User: The target is an HTH marR-type domain-containing protein from Sphingomonadaceae.

Target sequence: MLLVTADDRAGRGNPDERPPTFMFDEEAQQGALSHEAEPDHLARGLHIARWCLKARGLRDDMFGPGLFSDPAWDILLDLYIAEAKDEHVQITSLAIAARVPHSTAIRWAGNMTRSGLLERQKDPRDARRIHISLSPRARVLLQEYLEKLSRDGQAPIPILARQSP

Starting binder sequence: PTYAENQIRKFLELALETKNNPKSFRKVMRNGVMWYRRRKKKIDPGISKDFERIAAAYRDISPEVLEQVRRLIRKI

Computed backbone of the complex, before any changes:
């Protein structure tokens, strides 16, 4: 399949699939392709992101803190997950998620903001609180990264997204 | 403008930066559309309507789409 399709759909052939799809129409939730597939890609990407954070936390629990450190990656994944839940994230939450001291998390958030990956916004209700979010550029890169992993036939556990027979 | 509206503007600005690379432009716009759908209720209806018009047409990357993008950036 896929496709996409134009058409050669006349041949239908196989039912199992989606309709006709793919035309695209955002408004229509389309027939096409990308429309109906987008929720599946988002769910798989989110599952991969959560799994990565869980695996990295387990690694640190078993081998000891401080031996492995990749705060930037943990911050990116945590923000990706939080955005899927429409949650505001404060900088102190990054310290917890990345398993580093507050000062380290603040420094990485600053470096990542300067690199164009994150954006800061003061909380309108309390100027001492800073909310952190992904920049549009970081969202595009992360989405592409997670989509590549979800389509890779060598992914360790691709079956979770396909377990609904 | 709300946080969500500012993010839409920034997605559109990023799309314009990639306008000469169709593959990148489409990736940016696709990501922006996905982000928008979950936050549509936080965005002014007039901005949403204009964004959805762009979202329906961006894959062709026509001069008309690019002008619609620029116009929406200025509106936000």
């Amino acid at each position: 399949m896929l496709l996409v399709t134009a058409d050669d759909r006349a041949g239908r052939g196989n039912p199992d699939e989606r309709p006709p799809t793919f035309m695209f129409d955002e408004e229509a939730q389309q027939g096409a392709l990308s429309h109906e597939a987008e929720p599946d890609h988002l769910a798989r990407g989110l599952h991969i992101a959560r799994w990565c954070l869980k695996a990295r936390g387990l690694r640190d629990d078993m081998f000891g803190p401080g031996l492995f450190s990749d705060p930037a990656w943990d911050i990116l994944l945590d923000l990706y997950i939080a955005e899927a839940k429409d949650e505001h994230v404060q900088i102190t939450s990054l310290a917890i998620a990345a398993r580093v001291p507050h000062s380290t998390a603040i420094r990485w958030a600053g470096n990542m903001t300067r690199s164009g990956l994150l954006e800061r916004q003061k909380d309108p209700r309390d100027a001492r609180r800073i909310h952190i979010s992904l920049s549009p550029r970081a969202r595009v890169l992360l989405q592409e990264y997670l989509e590549k992993l979800s389509r890779d036939g060598q992914a360790p556990i691709p079956i979770l997204a396909r377990q609904s027979p | 403008p709300t946080y969500a509206e500012n993010q839409i503007r920034k997605f559109l600005e990023l799309a314009l930066e990639t306008k000469n690379n169709p593959k990148s432009f489409r990736k940016v716009m696709r990501n922006g559309v996905m982000w928008y759908r979950r936050r549509k209720k936080k965005i002014d209806p007039g901005i949403s309507k204009d964004f959805e018009r762009i979202a329906a047409a961006y894959r062709d990357i026509s001069p008309e789409v690019l002008e619609q993008v620029r116009r929406l950036i200025r509106k936000i």

Model: All the structures and binding effects discussed here are computational predictions, not measurements.

User: The first step is R39H, in binder helix 2. Arg39 forms a salt bridge with the target's Asp86 and a hydrogen bond to its Glu83 backbone. What happens?

Model: The edit is predicted to be beneficial, making this design the current lead. His39 only grazes Asp86. As the binder shifts, its Met34 gains contact with target Gln143 and its Asn31 leaves target Arg139. The gain may come from this repositioning.

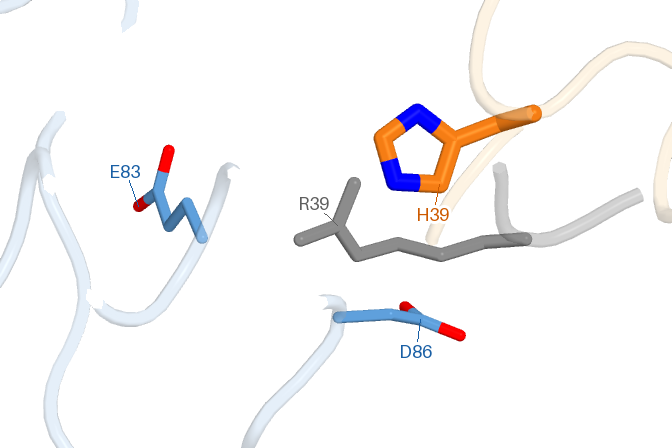
R39H, with the old side chain in gray, the new one in orange, and target Glu83 and Asp86 in blue. Each close-up shows one of several predicted models, with close polar atoms joined by dashes; the text follows the consensus of the predictions, so the two can differ.

User: What about R30T? Arg30, also in helix 2, forms a salt bridge with target Glu147.

Model: That is predicted to be deleterious. Thr30 has no stable contact with the target, and binder Met34 moves from target Gln143 to Leu42. A short, uncharged side chain probably cannot replace the charge pair.

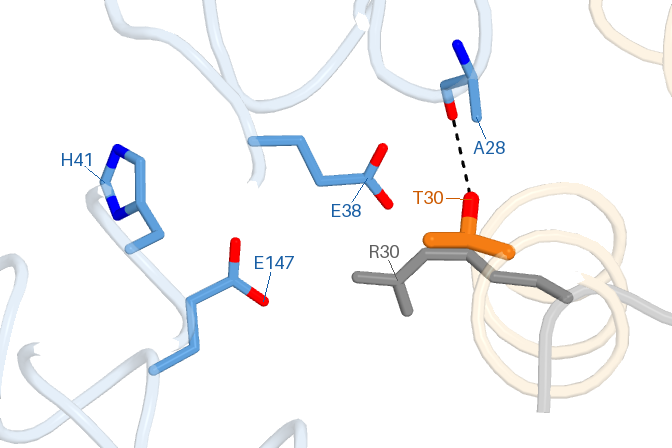
R30T near target His41 and Glu147.

User: Next door, Asn31 rests against target Val140 and Gln143. How does N31F fare?

Model: The prediction is deleterious, even though Phe31 keeps both contacts and adds target Glu144 and Glu147. The binder shifts, and a bulky nonpolar ring may be a poor neighbor for those acidic residues.

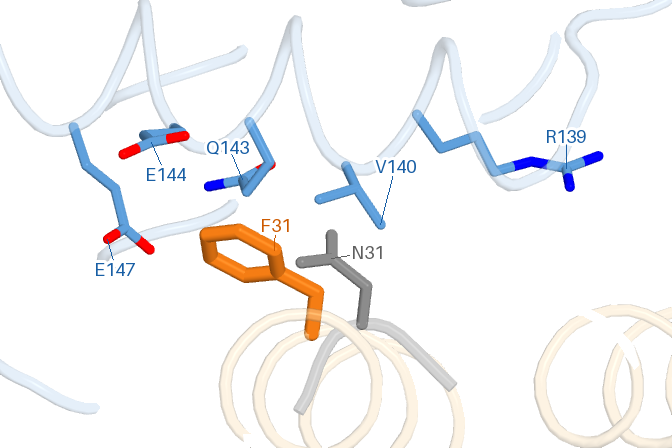
N31F beside target Val140, Gln143, Glu144 and Glu147.

User: In binder helix 3, Glu52 lies against target Phe22. What does E52I do?

Model: It is predicted to be strongly deleterious, and no reliable binding arrangement emerges. Isoleucine might seem a natural partner for an aromatic ring, so the old contact does not explain the loss.

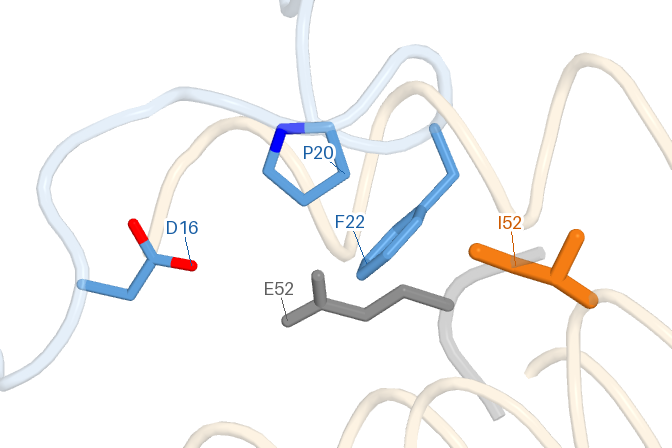
E52I, overlaid on the earlier design's pose, near target Asp16, Pro20 and Phe22.

User: Ala56, in the same helix, makes no lasting target contact. And A56F?

Model: A deleterious effect is predicted. Phe56 finds no steady partner either, while the binder moves and its Trp35 gains a hydrogen bond to target Glu83. These contacts offer no clear cause.

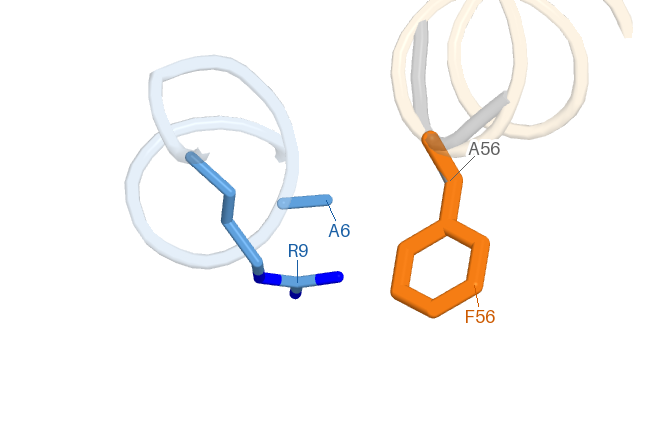
A56F near target Ala6 and Arg9, with the old binder overlaid on the new pose.

User: Lys27, in binder helix 2, packs against target Glu144 and forms a salt bridge with it. How about K27R?

Model: This step is predicted to be neutral, so the current lead keeps lysine. Arg27 preserves the bridge and also touches target Val140. Either long, positive side chain seems to serve.

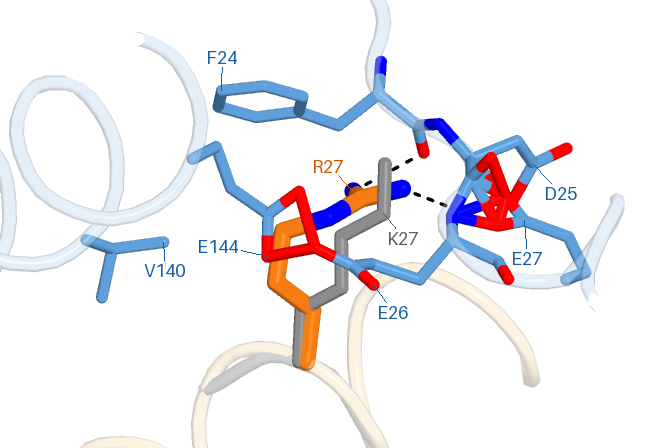
K27R near target Val140 and Glu144, with the old binder overlaid on the new pose.

User: Back at Ala56, which has no steady partner on the target, what comes of A56E?

Model: It comes out neutral in the predictions and is not kept. Glu56 makes no lasting contact either. The position apparently accepts a polar side chain more readily than a large ring.

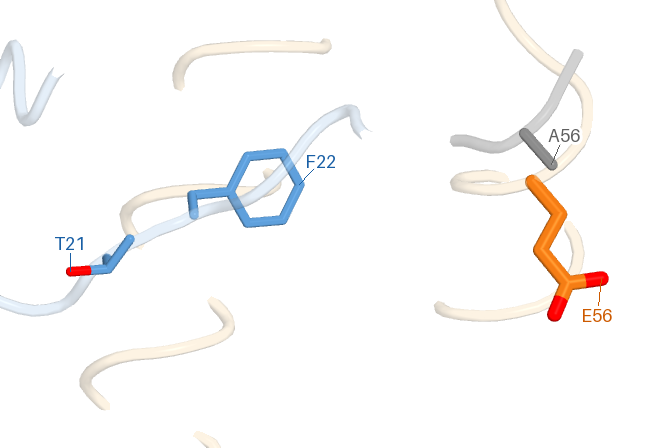
A56E near target Thr21 and Phe22.

User: In binder helix 1, Phe11 sits against target Pro136 and Arg139. What is the effect of F11Y?

Model: It is predicted to be strongly beneficial and joins His39 in the current lead. The binder shifts, with Tyr11 keeping only the Pro136 contact. The added hydroxyl may suit these partly polar surroundings, but no new contact accounts for the gain.

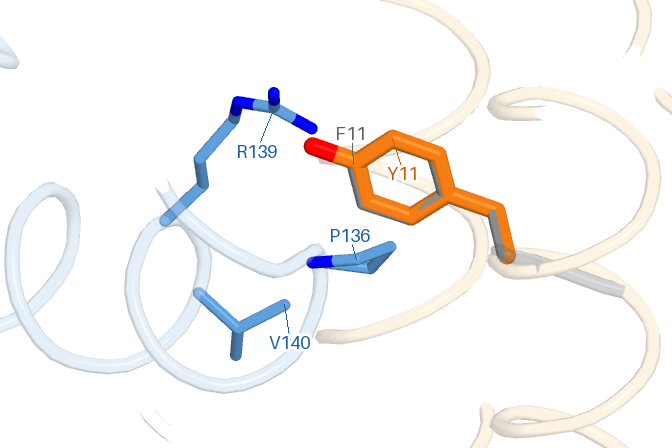
F11Y beside target Pro136, Arg139 and Val140, with the old binder overlaid on the new pose.

User: One helical turn away, Gln7 hydrogen-bonds to target Glu119 and Arg139. What follows from Q7K?

Model: The predicted effect is strongly deleterious, with no dependable placement of the binder. Glutamine can both donate and accept hydrogen bonds. Lysine only donates, and its charge may repel Arg139.

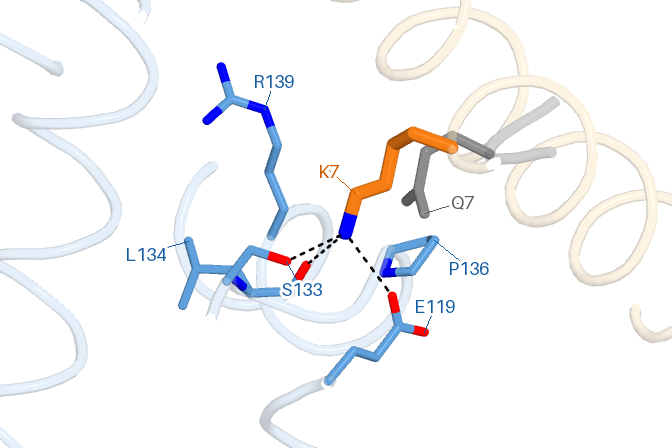
Q7K near target Glu119, Pro136 and Arg139.

User: In the current lead, Asn31 touches target Val140. What about N31V?

Model: That is also predicted to be strongly deleterious, leaving the binder's position uncertain. Both nonpolar replacements fare worse than asparagine, which suggests that its small polar amide matters here. Valine also tends to sit poorly in helices.

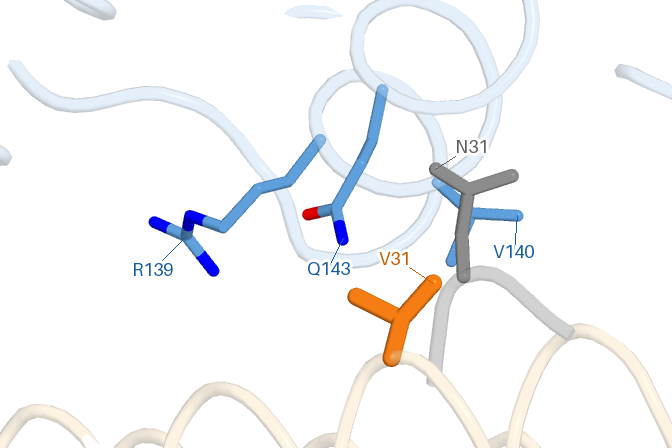
N31V near target Arg139, Val140 and Gln143.

User: Returning to Gln7 and its hydrogen bonds with target Glu119 and Arg139, how does Q7R do?

Model: Strongly deleterious is again the prediction, and the complex cannot be modelled with confidence. Like lysine, arginine could pair with Glu119, but it probably brings unwelcome length and positive charge next to Arg139.

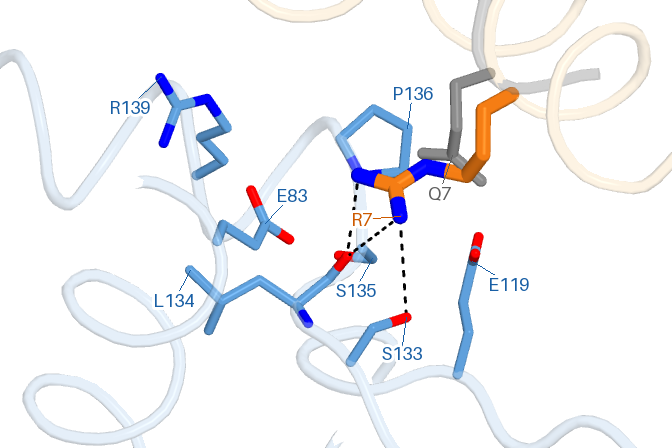
Q7R near target Glu119, Ser133 and Arg139.

User: Arg38, in binder helix 2, only brushes the target's Leu42 and Ala84. What happens with R38L?

Model: The edit is predicted to be beneficial and enters the current lead. Leu38 nestles against target Phe22, Leu42 and Ala84, a hydrophobic patch that likely suits it better than a charged residue. As the pose adjusts, binder Trp35 gains target Leu42 and Tyr80, and binder Tyr3 reaches target His88. The binder's Gln7 loses its hydrogen bond to Glu119, and its Lys27 stops packing against Glu144.

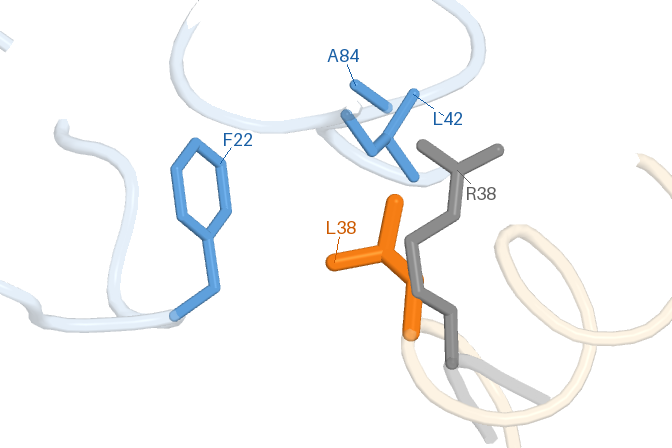
R38L beside target Phe22, Leu42 and Ala84.

User: Lys27 still has its salt bridge with target Glu144. What does K27S do?

Model: A strongly deleterious result is predicted. Ser27 hydrogen-bonds to Glu144 in a shifted pose, but the charge pair is gone. Since arginine is tolerated in an earlier step, positive charge and reach are probably what count.

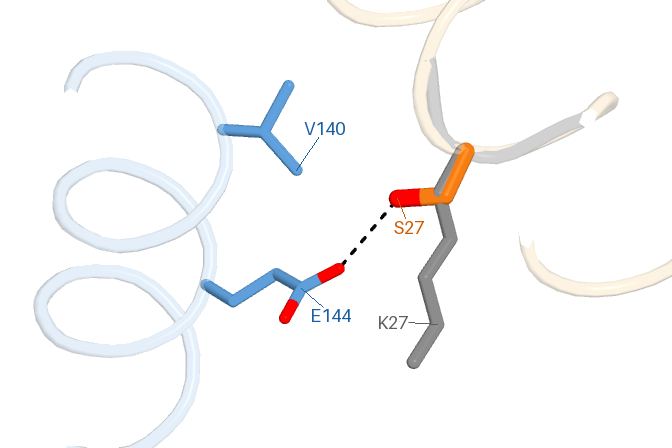
K27S near target Val140 and Glu144, with the old binder overlaid on the new pose.

User: In a binder loop, Lys42 lies against target Asp86 and forms a salt bridge with it. How does K42L fare?

Model: It is predicted to be strongly deleterious. The new leucine still touches Asp86, and binder Asn31 picks up target Gln143. Packing alone seems unable to make up for the lost salt bridge.

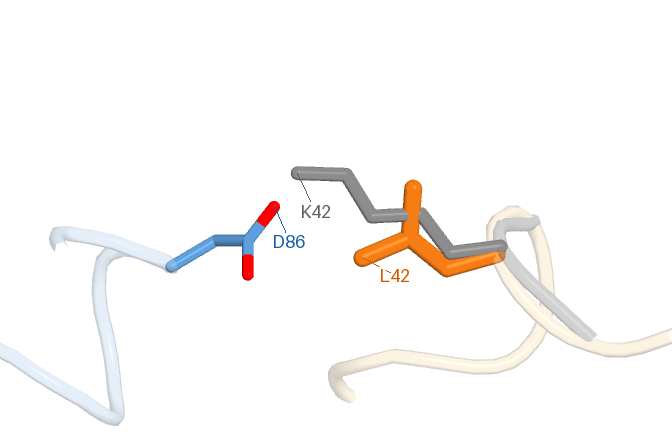
K42L beside target Asp86, with the old binder overlaid on the new pose.

User: And K42R, at that same lysine paired with target Asp86?

Model: The prediction is neutral, so lysine stays. Arg42 retains both the packing and the salt bridge, and binder Lys27 settles against target Glu144 again. This supports positive charge as the feature that matters opposite Asp86.

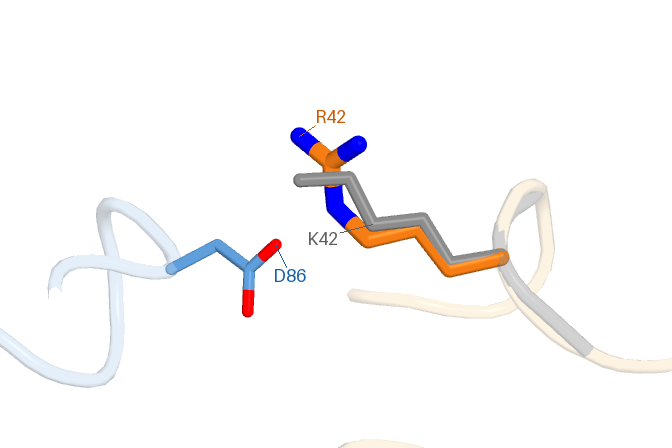
K42R beside target Asp86.

User: Which design is best overall?

Model: The one combining R39H, F11Y and R38L. It is predicted to bind far better than the start, with a confidently modelled interface.

Final sequence: PTYAENQIRKYLELALETKNNPKSFRKVMRNGVMWYRLHKKKIDPGISKDFERIAAAYRDISPEVLEQVRRLIRKI

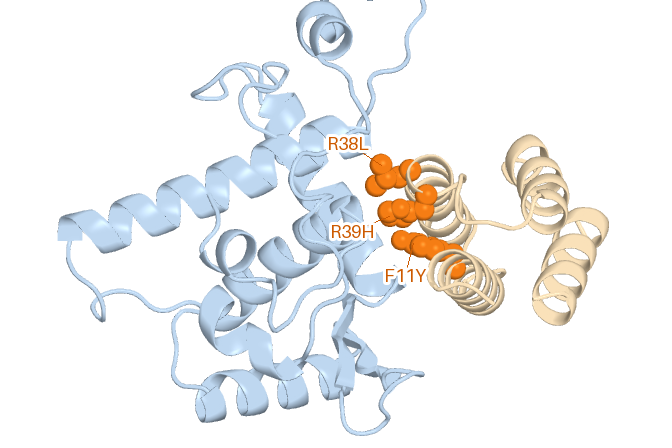
The final complex, with the target in pale blue, the binder in pale orange, and side chains that differ from the start as orange spheres.

User: What does this target want from a binder?

Model: The predictions favor hydrophobic packing supported by specific polar pairs. On binder helix 2, Leu38 covers target Phe22, Leu42 and Ala84, alongside the binder's Met34 and Trp35, which are not varied here. Histidine is preferred to arginine at 39, and in the final model it hydrogen-bonds to the target's Glu83 backbone. Long, positive side chains are favored at binder positions 27, 30 and 42, facing target Glu144, Glu147 and Asp86 respectively.

On helix 1, the predictions favor tyrosine at 11 against target Pro136, and neutral glutamine at 7 beside target Arg139. They argue against removing any of those three salt bridges, putting positive charge at 7, replacing Asn31 with a nonpolar residue, or introducing isoleucine at 52 or phenylalanine at 56.